Mutating a minibinder against bacterial D,D-heptose 1,7-bisphosphate phosphatase

Target sequence: MAKKIVFLDRDGTIIEDKIYLNDPEQIHYLDDVFEALQLLHKNGYEFVIVTNQSGIPRGLVQEENLHKIHQIIADDYKKHDVPILGFYYAPHLPDSDHPLRKPDTGMLKAAEADHGPFDYESSWMIGDRMTDVECGHRMGCKSIFLTITEDPKESKFAAAEYETDNLLDAAKFILNS

Starting binder: MSEDEEAYFEFLEEFDREMDRLFDEGLEELKRRFGPINPALYFRLAIELAQIFAYLQRALKRRMRRAFEAFQARRRQ

Predicted starting complex, target first:
């Protein structure tokens, strides 16, 4: 049976956006993120983290530290009985057109190759940028836009199916859809 | 999408590209001046530069969006 996935942006979605987070000790979880994912997991959803990382080509984020950060996040969620299927990142500049970089769908396709098959119609993308929303839509997911970081919503991309300022509310919306 | 909306989003995309270019130029200058002699200082200044650029881009886009929407609303009245 194909898996129902919640694809999650990292920065501004499950952790504070530190702008080029490079120090594992600076991880700070946003409010209610563990409860939100616990609620979704109890209802048959699995999780994949997908993050654009322009700091890597800029030399401001070391790949070794990125892996340490992702392992810490994975371990913390495991302690809350929420396994993360995988972490995917796109180490490319904003204007690169690289197929891995959101809004392109390469990270989602890589996750499916590793852990699929996925039921995209029953799956969701959640992020704080309109590039996250568009990425989900391109794969056939519904999307939720988070207003946590106060990033501007203006975009030529189609609007998310839901908008909210916290992940627990997003989880509740998904379950009532 | 109206012609005005399309032109507006094109402007914002071009603005983002120019801001990225200016940021990357500033980053290269910090790296040139401080990278060889104090890499830790370079890194701290690079992060401060990145934070200021991100803040200014967000603030500008928000103000521009409000002005654009207010203008469109008045034209409909």
């Amino acid at each position: 049976m194909a898996k129902k996935i919640v694809f999650l942006d990292r920065d501004g979605t499950i952790i504070e956006d530190k702008i080029y987070l490079n120090d594992p000790e600076q991880i700070h979880y946003l409010d209610d993120v563990f409860e939100a994912l616990q609620l979704l997991h109890k209802n048959g959803y699995e999780f994949v983290i997908v993050t654009n990382q322009s700091g890597i080509p800029r030399g401001l984020v070391q790949e070794e530290n990125l892996h340490k950060i992702h392992q810490i996040i994975a371990d913390d969620y495991k302690k809350h009985d929420v396994p993360i299927l995988g972490f995917y990142y796109a180490p490319h500049l904003p204007d690169s057109d690289h197929p891995l970089r959101k809004p392109d769908t390469g990270m989602l396709k890589a996750a499916e190759a590793d852990h699929g098959p996925f039921d995209y119609e029953s799956s969701w993308m959640i992020g704080d940028r309109m590039t996250d929303v568009e990425c989900g839509h391109r794969m056939g997911c519904k999307s939720i836009f988070l207003t946590i970081t106060e990033d501007p919503k203006e975009s030529k991309f189609a609007a998310a199916e839901y908008e909210t300022d916290n992940l627990l509310d997003a989880a509740k919306f998904i379950l009532n859809s | 999408m109206s012609e005005d909306e399309e032109a507006y989003f094109e402007f914002l995309e071009e603005f983002d590209r120019e801001m990225d270019r200016l940021f990357d130029e500033g980053l290269e200058e910090l790296k040139r001046r401080f990278g060889p002699i104090n890499p830790a200082l370079y890194f701290r200044l690079a992060i401060e530069l990145a934070q200021i650029f991100a803040y200014l881009q967000r603030a500008l886009k928000r103000r521009m969006r409000r002005a654009f929407e207010a203008f469109q609303a008045r034209r409909r009245q």

All structures and outcomes here were predicted by computer, and none was measured in an experiment.

1. I47M was predicted to bind better than the starting design. Ile47, in the binder's second helix, had only grazed the target's Tyr20, whereas methionine lay against both Tyr20 and Leu60. The longer, unbranched side chain probably reached further across this hydrophobic patch. The mutant became the reference, the design on which the next mutation was made and against which it was compared.

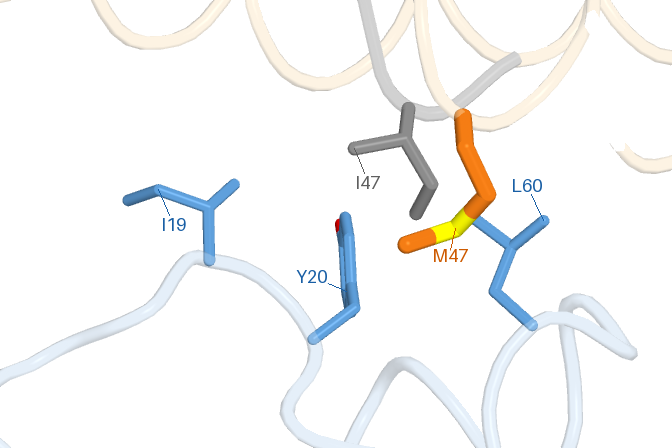
I47M near the target's Ile19, Tyr20 and Leu60, with the old side chain in gray, the new one in orange and target residues in blue. Throughout, dashed lines are the polar contacts of just the one model drawn; the description keeps to bonds found in a majority of the models.

2. A50F was computed to be unfavorable. Ala50, in helix 2, had rested on the target's Tyr20. Phenylalanine reached Ile19 too, but the binder shifted its position. Binder Tyr42 and Met47 found new contacts, while the salt bridge from Asp20 to target Arg58 disappeared, as did the packing of Phe23 on Tyr20 and Met47 on Leu60. The ring was probably too bulky for this spot, and alanine stayed.

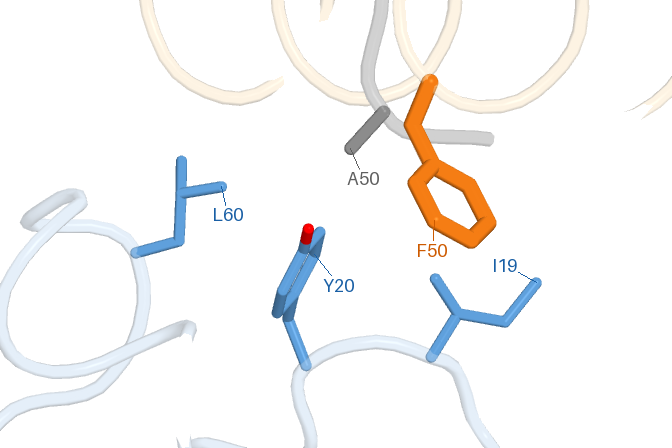
A50F with the target's Ile19, Tyr20 and Leu60.

3. E10M left predicted affinity about the same. Glu10, in helix 1, had just brushed the target's Lys156, and methionine made no lasting contact. The position seemed too peripheral for this swap to matter, and the reference was unchanged.

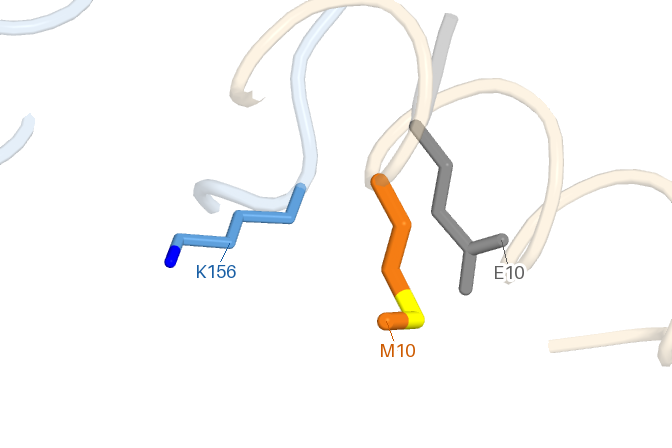
E10M beside the target's Lys156.

4. F9L+F23L outperformed the reference in silico. Both mutations shrank aromatic residues in helix 1. Leu9 kept the contacts Phe9 had made with the target's Glu154, Ser155 and Lys156, while Leu23 stayed on target Arg58 but no longer reached Tyr20. The binder's own Arg58 gained packing against Ile19 and Asp151, and its Arg62 lost a salt bridge to Glu150. Smaller side chains may have let the helices settle more comfortably, though neither mutation was tested alone. Both were carried forward.

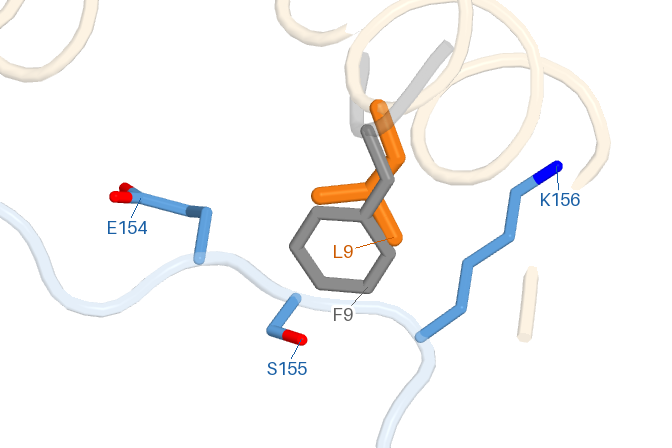
F9L with the target's Glu154, Ser155 and Lys156.

5. Q51H was computed to be roughly neutral. Gln51, in helix 2, had packed against the target's Ile19 and hydrogen bonded to its backbone. Histidine, which can also donate a hydrogen bond, did both jobs. An added bond from binder Arg62 to the Glu150 backbone brought no evident benefit, and glutamine remained.

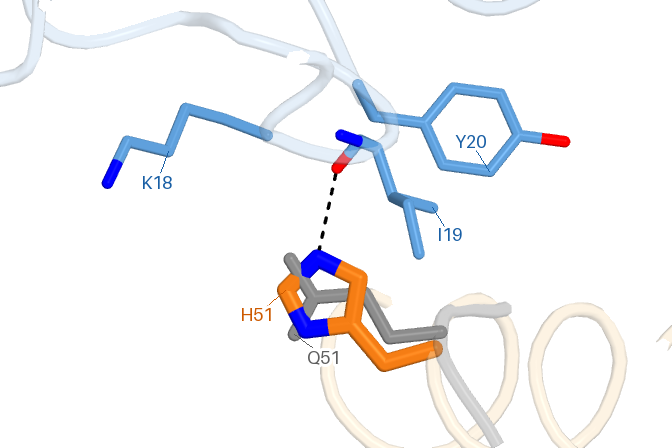
Q51H with the target's Lys18, Ile19 and Tyr20.

6. K61R performed about as well as the reference in silico. This helix 2 position kept its contact with the target's Pro152, and arginine added a hydrogen bond to the Glu154 backbone. Binder Leu12 also met Glu154, and Arg62 and Arg65 formed salt bridges to Glu150 and Glu154. The extra contacts did not translate into a predicted gain, so the mutation was dropped.

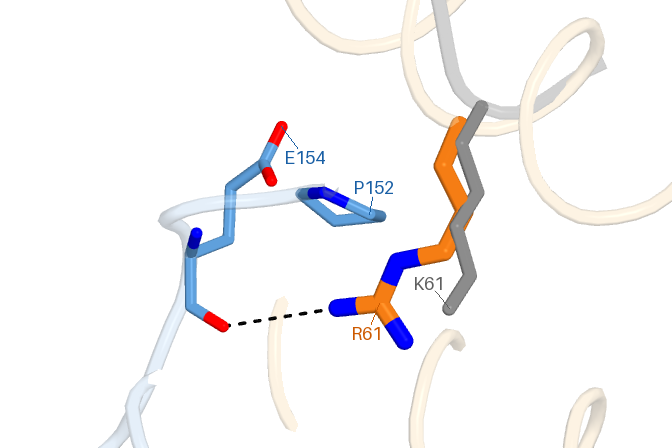
K61R with the target's Pro152 and Glu154.

7. With A59K, predicted affinity was higher. Neither alanine nor lysine at this helix 2 position held a contact with the target. Elsewhere, binder Leu12 and Arg65 engaged Glu154, Leu9 left Ser155, and binder Arg58 lost Asp17 and Ile19. The same Leu12 and Arg65 contacts had appeared with K61R to no advantage, so the contacts did not explain the result. An indirect effect on charge or helix placement was possible. This mutant became the reference.

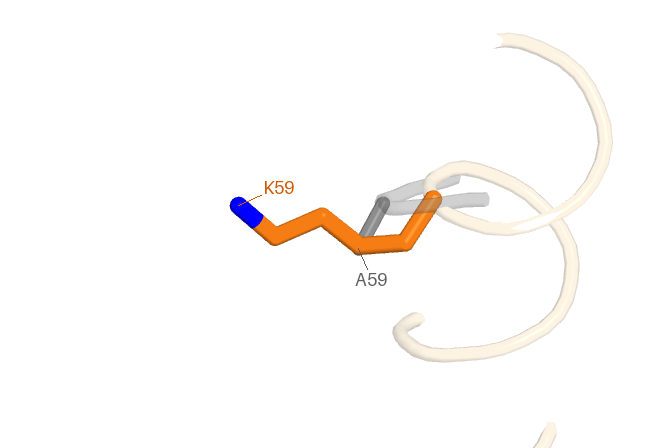
A59K, with no target residue near enough to be drawn.

8. L9M was expected to hurt binding. Leu9 had sat against the target's Glu154 and Lys156. Methionine touched these and Ser155, and binder Arg58 gained a salt bridge to Asp151, so no lost contact accounted for the decline. Compact leucine may simply have fitted this loop better than a longer, more flexible chain, and it was retained.

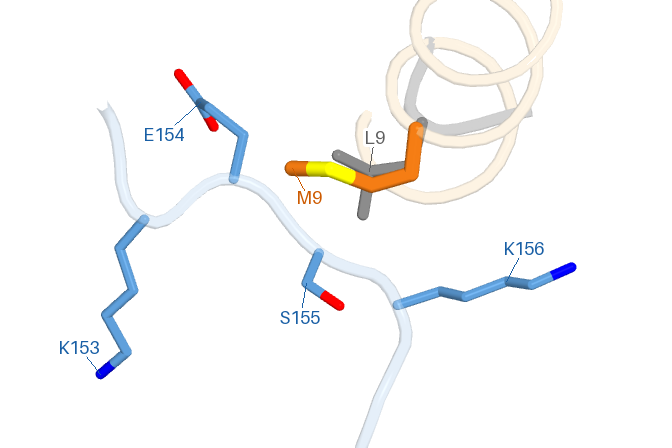
L9M along the target's Lys153, Glu154, Ser155 and Lys156.

9. Q51H, tried again on the updated reference, made no real difference to predicted binding. Gln51 now hydrogen bonded to the backbones of both Lys18 and Ile19 on the target. Histidine kept only the bond and packing with Ile19, which apparently sufficed. It was not adopted.

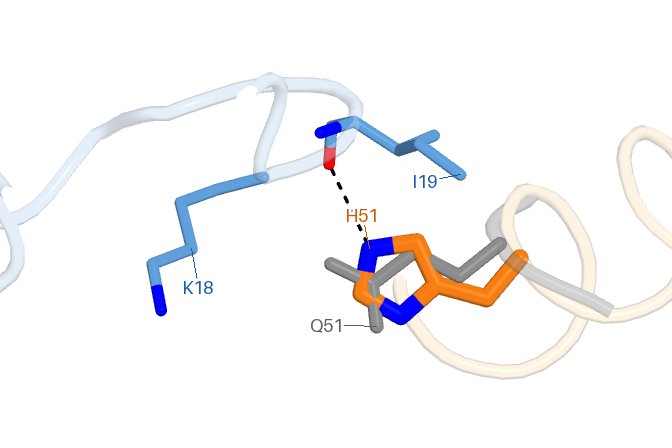
Q51H with the target's Lys18 and Ile19.

10. L9E was predicted to bind far worse. Glutamate gave up leucine's packing on the target's Glu154 and Lys156, instead touching Ser155 and hydrogen bonding to the Lys156 backbone. Losing a hydrophobic contact while placing a negative charge near Glu154 was probably costly. A new salt bridge from binder Arg58 to Asp151 did not compensate, and Leu9 stayed.

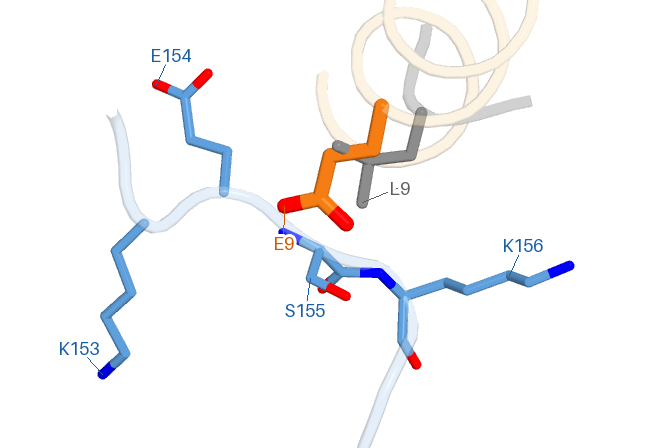
L9E along the target's Lys153, Glu154, Ser155 and Lys156.

11. L9Y+L12R underperformed in silico. In helix 1, Tyr9 covered the target's Glu154 and Lys156, as leucine had, plus Ser155. Arg12 exchanged leucine's packing on Glu154 for a salt bridge, and binder Arg17 touched Asp95. An exposed salt bridge may have been a poor trade for nonpolar packing, or tyrosine may have been too large. The pair could not distinguish these explanations, and both leucines were kept.

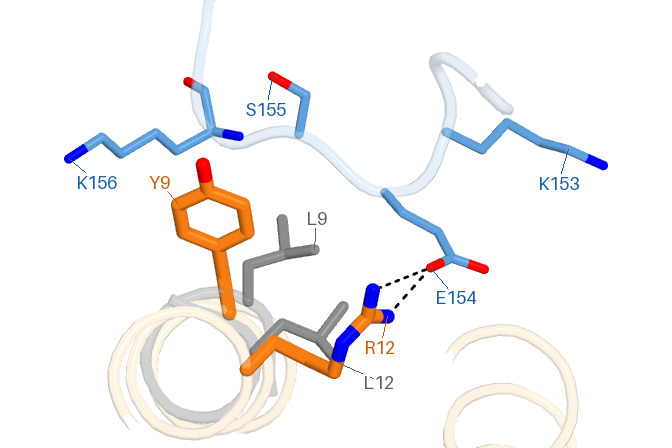
L9Y+L12R with the target's Lys153, Glu154, Ser155 and Lys156.

12. For Q51E, predicted affinity was lower. Glutamate still lay on the target's Ile19 but lost glutamine's hydrogen bonds to the Lys18 and Ile19 backbones. Unlike glutamine and histidine, charged glutamate cannot donate a hydrogen bond, which likely explained the difference. Binder Leu23 and Ala54 also lost their contacts, although Leu9, Arg17 and Leu27 gained others. The reference stood.

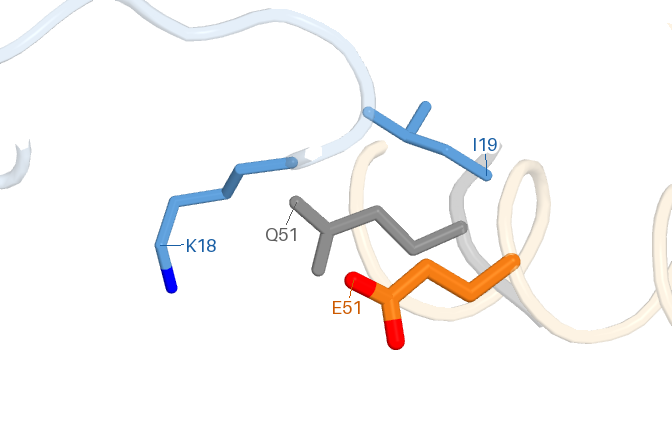
Q51E with the target's Lys18 and Ile19.

13. L23M+R65Y was computed to be unfavorable. Met23 lay against target Arg58 just as leucine had. In helix 2, Tyr65 kept arginine's packing on the target's Glu154 and removed a like-charge approach to Lys153, but it sacrificed the Glu154 salt bridge. Binder Leu12 also came off Glu154, while Leu9 gained Ser155 and binder Arg58 paired with Asp17 and Asp151. A looser hold on Glu154 was a plausible cause, but Met23 could not be ruled out. Neither mutation was kept.

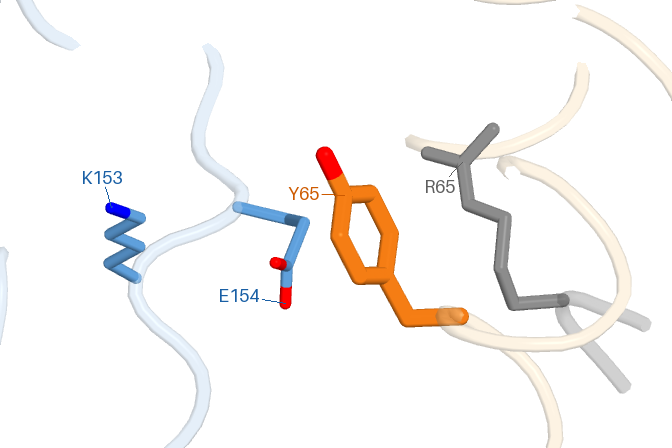
R65Y with the target's Lys153 and Glu154.

14. Q51H+K61R was expected neither to help nor to hurt. His51 again preserved the bond and packing with the target's Ile19 while losing the bond to Lys18. Lys61 had no persistent contact in this reference, and arginine reached the Glu154 backbone. Two individually neutral mutations remained neutral together and were left out.

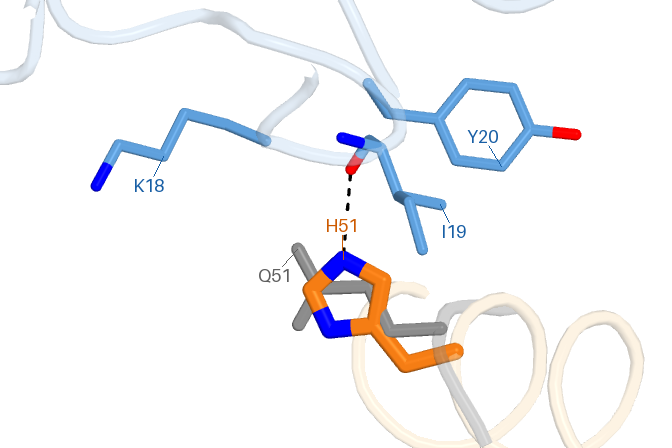
Q51H with the target's Lys18, Ile19 and Tyr20.

15. D24N+E69Q was predicted to bind much worse. Asp24, in helix 1, had formed a salt bridge with target Arg58, which asparagine reduced to a hydrogen bond. Glu69, in helix 2, had only skimmed Lys153, and glutamine made no stable contact. Binder Asp20 also ended up near the like-charged Asp95, while binder Arg58 regained Asp17. The lost salt bridge was the likeliest cause, though D24N was never tested alone. Both mutations were discarded.

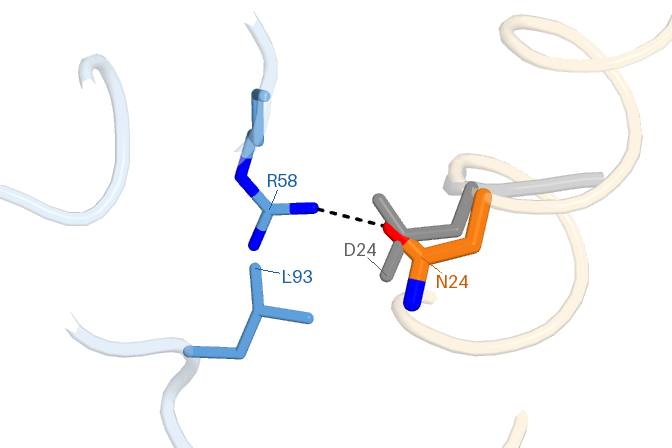
D24N with the target's Arg58 and Leu93.

The best design overall was mutant 7, carrying F9L+F23L+I47M+A59K. It was predicted to bind far better than the starting design, and its interface was modelled with confidence.

Final binder: MSEDEEAYLEFLEEFDREMDRLLDEGLEELKRRFGPINPALYFRLAMELAQIFAYLQRKLKRRMRRAFEAFQARRRQ

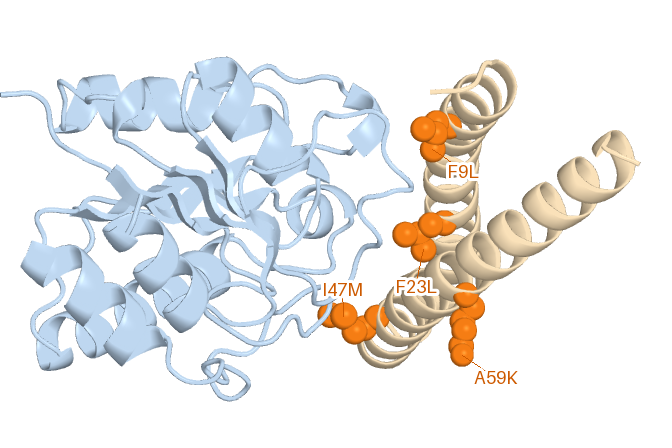
The final complex, with the target in pale blue, the binder in pale orange and the side chains that differ from the start as orange spheres.

The predictions favored a binder that held three parts of this target. Around the target's Arg58, the preferred design placed acidic Asp20 and Asp24 beside nonpolar Leu23 and Leu27. Over the target's Ile19, Tyr20 and Leu60, it used hydrophobic Phe43 and Met47, small Ala50 and Ala54, and a hydrogen bond donor at position 51, where glutamine and histidine served equally. Along the target's loop from Glu154 to Lys156, it used leucines at 9 and 12 and a salt bridge from Arg65. Lys59 was also favored, despite making no steady contact.

The predictions argued against a bulky ring at binder position 50, glutamate at 9 or 51, and methionine at 9. Less certainly, since these came from paired mutations, they argued against removing the charge at 24 or 65 and against tyrosine at 9 combined with arginine at 12. Additional contacts alone were no reliable sign of higher predicted affinity.